Client: A phenylalanine sits on a strand of my target, a bacterial transcriptional regulator, where a nanobody is modelled to meet it.

Target: MKAIIEVKRRGSVFNPARKQIAEAGRGRTPDYRLSFESARTLFAELTPARLDLLNTLRGLGPSSVYALAKAAGRNYSNVHTDIARLTELGLVDRNEDDTVEVKFNAVEIRMALEQAA

Starting nanobody: QVQLVESGGGLVQPGGSLRLSCAASGFTLSDYNMGWFRQDPGKEREFVAALAASGGAYAYADSVKGRFTISRDNAKNTLYLQMNNPKPEDTAVYYCARIRKGSNIFRPSSVDYWGQGTQVTVSS

Predicted complex (target, then binder):
Amino acid sequence: MKAIIEVKRRGSVFNPARKQIAEAGRGRTPDYRLSFESARTLFAELTPARLDLLNTLRGLGPSSVYALAKAAGRNYSNVHTDIARLTELGLVDRNEDDTVEVKFNAVEIRMALEQAA
Amino acid sequence: QVQLVESGGGLVQPGGSLRLSCAASGFTLSDYNMGWFRQDPGKEREFVAALAASGGAYAYADSVKGRFTISRDNAKNTLYLQMNNPKPEDTAVYYCARIRKGSNIFRPSSVDYWGQGTQVTVSS
């Protein structure tokens, strides 16, 4: 299962969306798709440190935020903040026992470029 | 006191359009992640769309992607859901939702305030 991160303006209804609609209607498996208006807003949220943290957490499996911070070699308060934002965006799952985990085996960042004139 | 009041529901024909509004009071709408959820009778509420507090990140359920657009007007403290090309499967009660800070924008369990709901019926 992949997390799809897109740079895409809100409200686009043109040809790429038509293909995606047709493909999405087949699988029944919900993809985690998160879209950003611009590359600037995407990387303001998904910083290199946060992306590295996703990978570390994926490797650990379900972990406390304390254990994750230790494994990442990072300050607990900063990791707690990063995990809170990643959880809001749906990239991290929080379990009933307060462990956190990443269920994706890949994160893909996609940006369609303008058509040439 | 936090209130979310939906409006704009009703009967719409397939291929038509409808715009839902959610007037927020008691808080600044742009300080919170906000969402639209919907519910058929006897079923769980399901995610439709979300807009991050910053306004730069958003998500749609696959079933509505390319047809529905979430937006907001900060001056009116109002959230919108533009529903284009609705299908009979989109018939449901639609709820405006404020999402608890730090909580997953996709889950109904993350919502700390719900609106009363507005019925949307798409004729077959």

Consultant: All structures and binding effects here are model predictions, not experimental findings. Numbering is sequential along each chain, with no antibody scheme. That phenylalanine, target Phe36, rests against binder Ala57 in CDR2, while CDR3 reaches target Glu88, Gly90 and Asp93. Every swap is in the binder, and each design is compared with the best so far, the baseline.

Client: What does Asn104Ile + Phe106Arg do?

Consultant: It gives a poorer predicted binder. Originally, Asn104 only grazes the target and Phe106 lies against target Gly90. The variant has no reliable pose, so contacts cannot explain the drop.

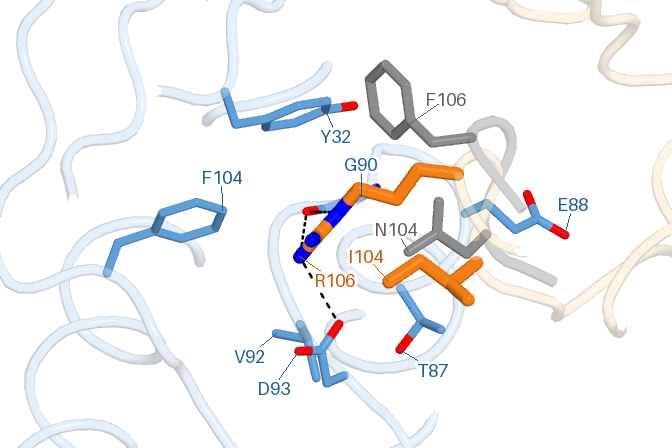
Phe106Arg and Asn104Ile, with old side chains gray, new ones orange, and target residues including Tyr32, Gly90 and Asp93 blue. Only one of the repeated predictions is pictured each time, with dashes for its possible hydrogen bonds; the description keeps to bonds found in a majority of the models.

Client: And Ala57Gln + Gly102Tyr?

Consultant: The modelled interaction gets much weaker. Ala57 sits against target Phe36, and the Gly102 backbone hydrogen-bonds to target Glu88. Larger residues may not fit, though their placement is uncertain.

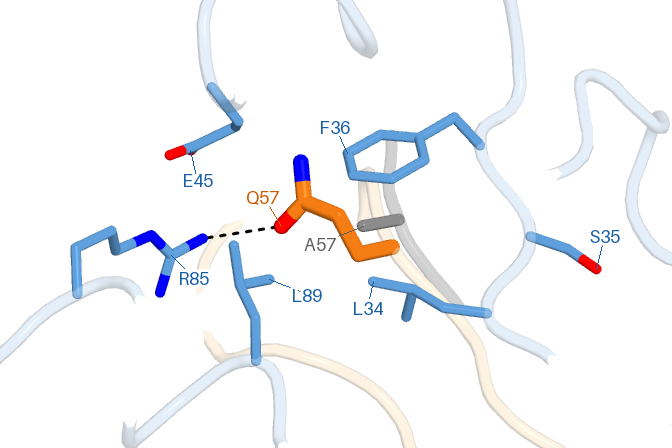
Ala57Gln, with target Leu34, Ser35 and Phe36.

Client: How about Gly55Tyr + Ser103Gly + Phe106Arg?

Consultant: This is a far better predicted binder and becomes the baseline. Where Phe106 simply leaned on target Gly90, Arg106 hydrogen-bonds to that backbone, lies against target Tyr32 and Phe104, and forms a salt bridge with target Asp93. Tyr55 turns a glancing contact with target Arg10 into packing, while position 103 stays peripheral. Arginine plausibly suits this aromatic and acidic patch, but it also appeared in the first design, so its companions matter.

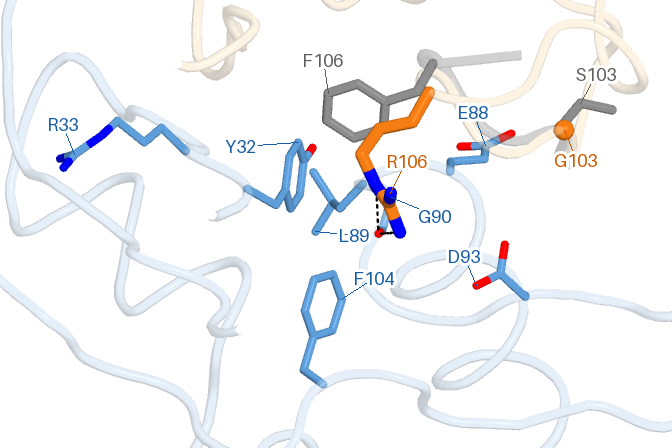
Phe106Arg and Ser103Gly, with target Tyr32, Gly90, Asp93 and Phe104.

Client: What comes of Ala52Arg + Gly103Ser + Arg107Asp?

Consultant: A much poorer predicted binder. Unlike alanine, Arg52 forms salt bridges with target Glu45 and Glu88, but it also approaches target Arg85. Asp107 replaces a salt bridge to target Asp93 with a like-charge pairing, and position 103 remains marginal. Repulsion may outweigh the gains.

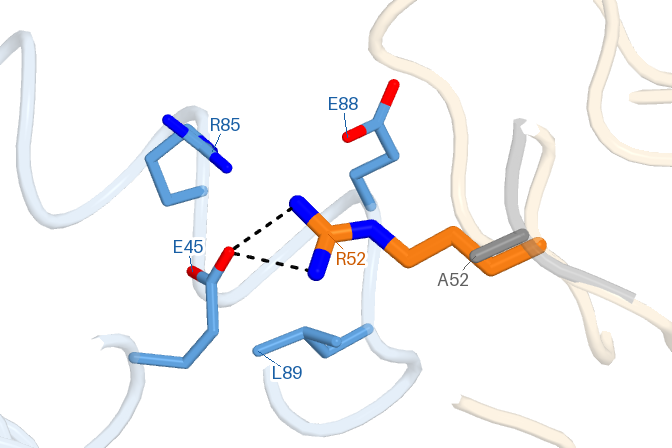
Ala52Arg, with target Glu45, Arg85, Glu88 and Leu89.

Client: And Ala57Thr + Gly102Asn?

Consultant: The modelled interaction gets weaker. Thr57 still meets target Phe36, and Asn102 keeps the backbone hydrogen bond to target Glu88, so the contacts offer no clear reason.

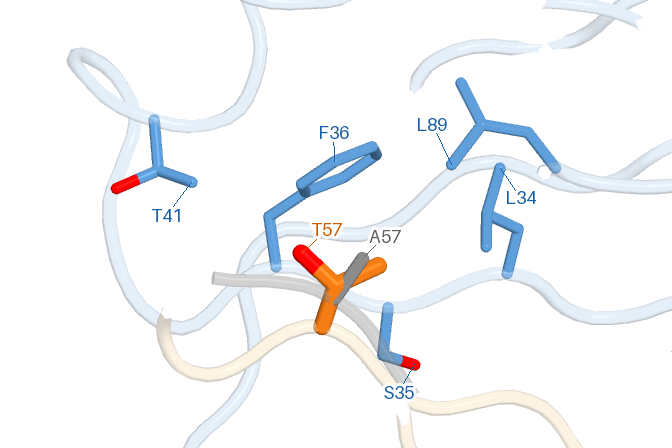
Ala57Thr, with target Leu34, Phe36 and Thr41.

Client: What about Ala57Gly + Tyr58Leu + Arg106Gln?

Consultant: That design is a poorer predicted binder, and its pose shifts. Gly57 gives up target Phe36. Leu58 keeps the backbone pairing with target Ser35 but loses tyrosine's packing and its hydrogen bond to the target Lys8 backbone. Neutral Gln106 retains target Tyr32 and Gly90 but loses Phe104 and the Asp93 salt bridge. Any of these could contribute.

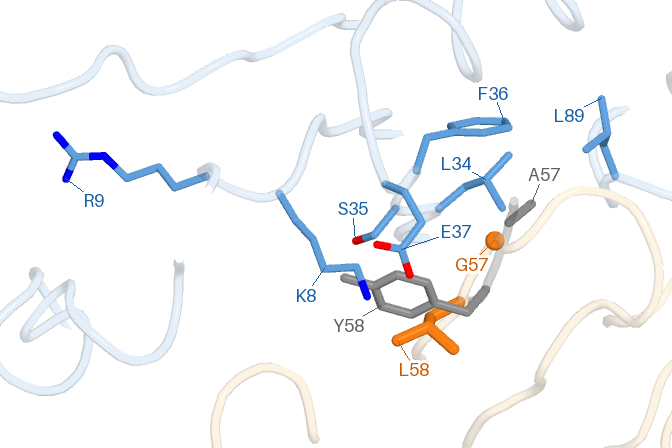
Tyr58Leu and Ala57Gly, with target Lys8, Ser35 and Phe36.

Client: How does Tyr55Lys + Arg107Asn fare?

Consultant: It weakens the modelled interaction. Lys55 loses the ring's packing against target Arg10, and Asn107 gives up the salt bridge to target Asp93. Removing a positive charge near target Lys103 apparently does not compensate.

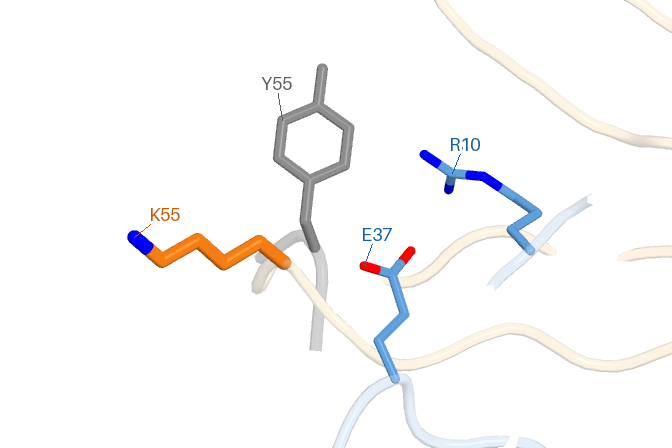
Tyr55Lys, with target Arg10 and Glu37.

Client: And Tyr58Lys + Lys101Glu + Arg106Leu?

Consultant: A far poorer predicted binder results, with no dependable pose. Lysine replaces a ring lying against target Lys8 and Arg10, glutamate arrives near target Glu88, and leucine cannot make Arg106's polar bonds. Mismatched charges are a plausible cause.

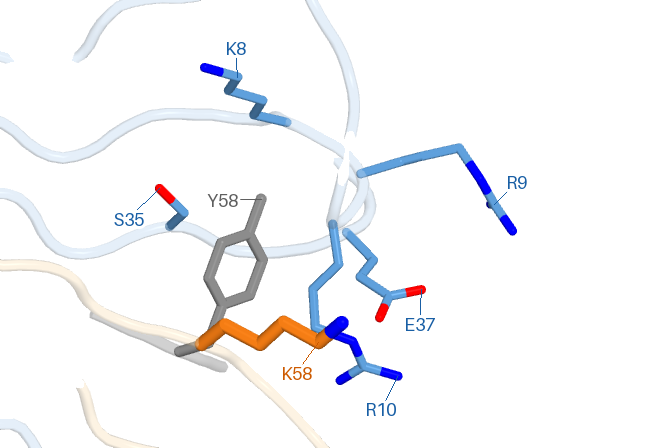
Tyr58Lys laid onto the earlier design's pose, with target Lys8, Arg9, Arg10 and Ser35.

Client: What happens with Asn33Lys + Leu51Trp + Ala59Lys?

Consultant: The modelled interaction becomes much weaker. In the baseline, binder Asn33 and Leu51 hardly reach the target, while Ala59 nestles against target Tyr32 and Leu34. The added bulk may crowd the interface, but the variant cannot be placed reliably.

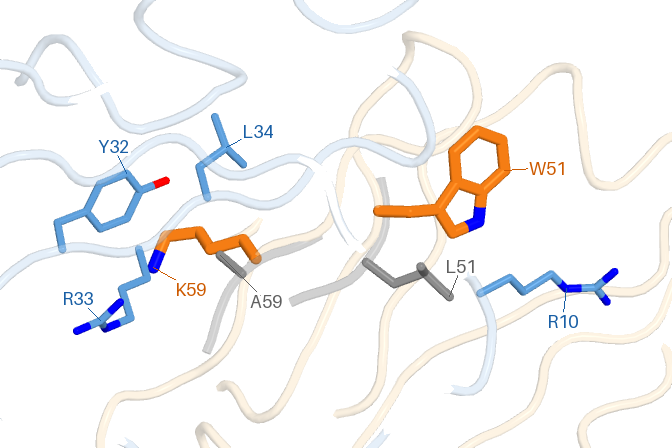
Ala59Lys and Leu51Trp, with target Arg10, Tyr32 and Leu34.

Client: And Gly56Ala + Gly103Leu + Arg106Lys?

Consultant: It is a much poorer predicted binder, with an uncertain pose. Both glycines only skim the target, but may allow backbone shapes that other residues resist. Lysine keeps Arg106's charge without its flat, hydrogen-bonding guanidinium group. These effects cannot be separated.

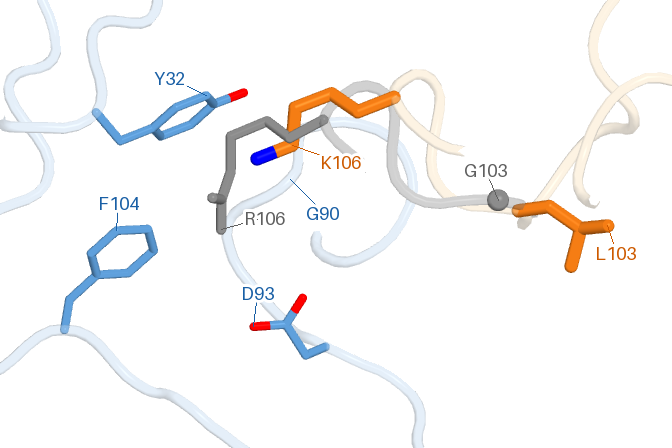
Arg106Lys and Gly103Leu, with target Tyr32, Gly90, Asp93 and Phe104.

Client: What about Ala52Phe + Ile105Val?

Consultant: The modelled interaction gets stronger, and both swaps join the baseline. Ala52 had no lasting contact, whereas Phe52 settles against target Leu34 and Leu89. Val105 largely gives up isoleucine's contact with that same Leu89. Binder Tyr55 now lies against target Glu45 and Arg85, hydrogen-bonding to the latter. Covering the hydrophobic leucines probably helps, though neither swap appears alone.

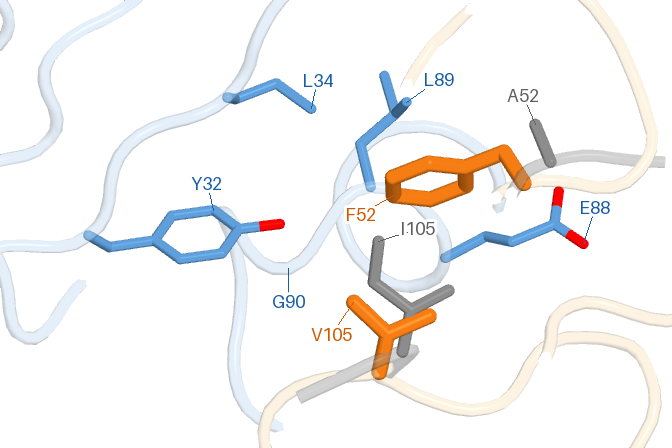
Ile105Val and Ala52Phe, with target Tyr32, Leu34 and Leu89.

Client: How does Tyr55Trp + Asn104Tyr compare?

Consultant: It makes a far poorer predicted binder. Tyr55 bonds to target Arg85, while Asn104 fits against target Thr87 and Gly90 and bonds to the target Val92 backbone. Bigger side chains may disrupt both sites, but no trustworthy pose shows how.

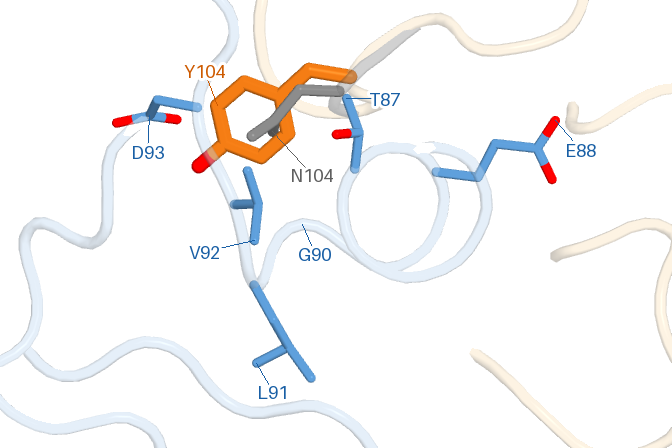
Asn104Tyr, with target Thr87, Gly90 and Val92.

Client: And Tyr55Met + Gly56Ser + Ala59Glu?

Consultant: The modelled interaction weakens sharply, leaving the pose unresolved. Methionine lacks Tyr55's ring and hydroxyl, serine could disturb Gly56's backbone pairing with target Glu37, and glutamate brings charge to where Ala59 meets target Tyr32 and Leu34.

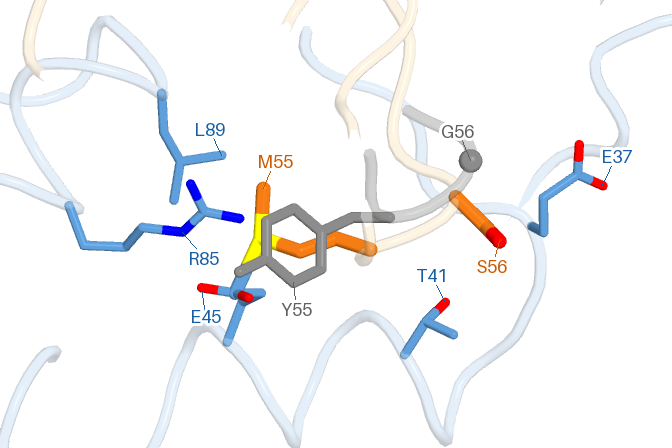
Tyr55Met and Gly56Ser, with target Glu37, Glu45 and Arg85.

Client: What does Tyr55Phe + Asn104Gly + Arg106Phe give?

Consultant: A much poorer predicted binder. Phe55 still packs but loses the hydrogen bond to target Arg85, and Gly104 loses the one to target Val92. Phe106 touches target Tyr32 and Gly90 without arginine's hydrogen bond or salt bridge. Packing alone seems unable to replace all these polar links.

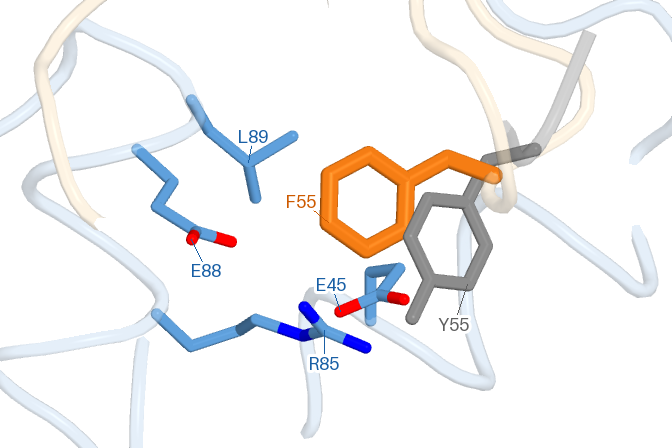
Tyr55Phe, with target Glu45, Arg85, Glu88 and Leu89.

Client: And Phe52Leu + Tyr55Phe + Ala59Gly?

Consultant: The modelled interaction is about unchanged, and the baseline stays. Leu52 keeps target Leu89 but not Leu34, Phe55 packs without its hydrogen bond, and Gly59 loses alanine's packing. A new salt bridge from binder Lys65 to target Glu6 may compensate. Since Phe55 is tolerated here, the previous drop more likely reflects position 104, 106 or both.

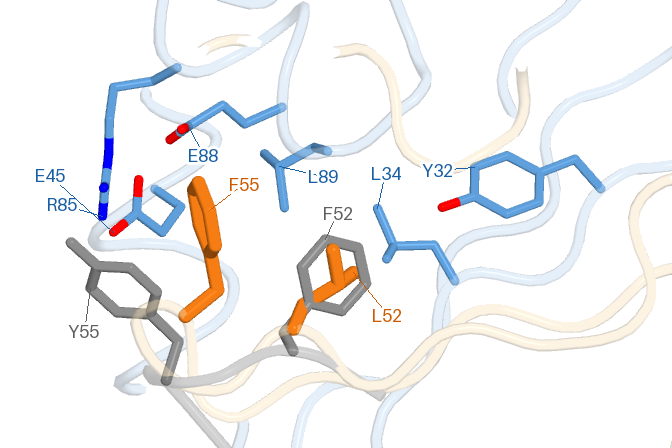
Tyr55Phe and Phe52Leu, with target Leu34, Glu45, Arg85 and Leu89.

Client: Which design is best overall?

Consultant: The one carrying Ala52Phe + Gly55Tyr + Ser103Gly + Ile105Val + Phe106Arg. It is a far better predicted binder than the start, with a confidently modelled interface.

Final nanobody: QVQLVESGGGLVQPGGSLRLSCAASGFTLSDYNMGWFRQDPGKEREFVAALFASYGAYAYADSVKGRFTISRDNAKNTLYLQMNNPKPEDTAVYYCARIRKGGNVRRPSSVDYWGQGTQVTVSS

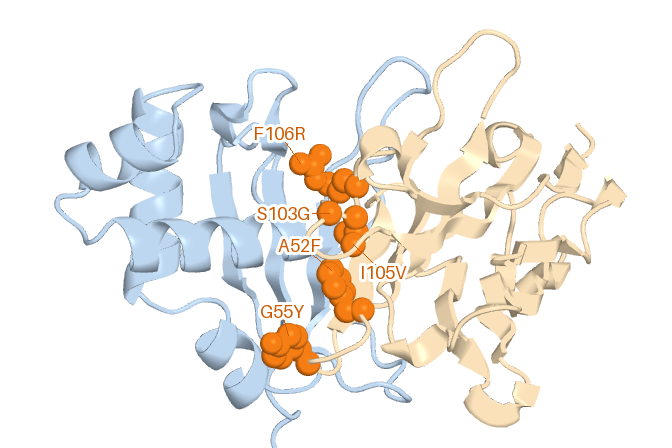
The whole final complex, with the target pale blue, the binder pale orange and side chains that differ from the start as orange spheres.

Client: So what does this target want from a binder?

Consultant: The predictions favor backbone pairing from binder Gly56, Tyr58, Tyr60 and Asp62 along the target stretch from Asp31 to Glu37. Around it, they favor a hydrophobic residue at binder position 52 for target Leu89, tyrosine or phenylalanine at 55, tyrosine at 58, alanine at 57 and a small residue at 59. In CDR3, they favor Asn104 for the target Val92 backbone and Arg106 for target Tyr32, Gly90, Asp93 and Phe104, with Arg107 retained.

They disfavor designs that enlarge binder Gly56, Ala57 or Gly102, put charge at 52, 55, 58 or 59, or replace Asn104 or either of those arginines. Because the swaps come in groups, each single-position preference remains an inference.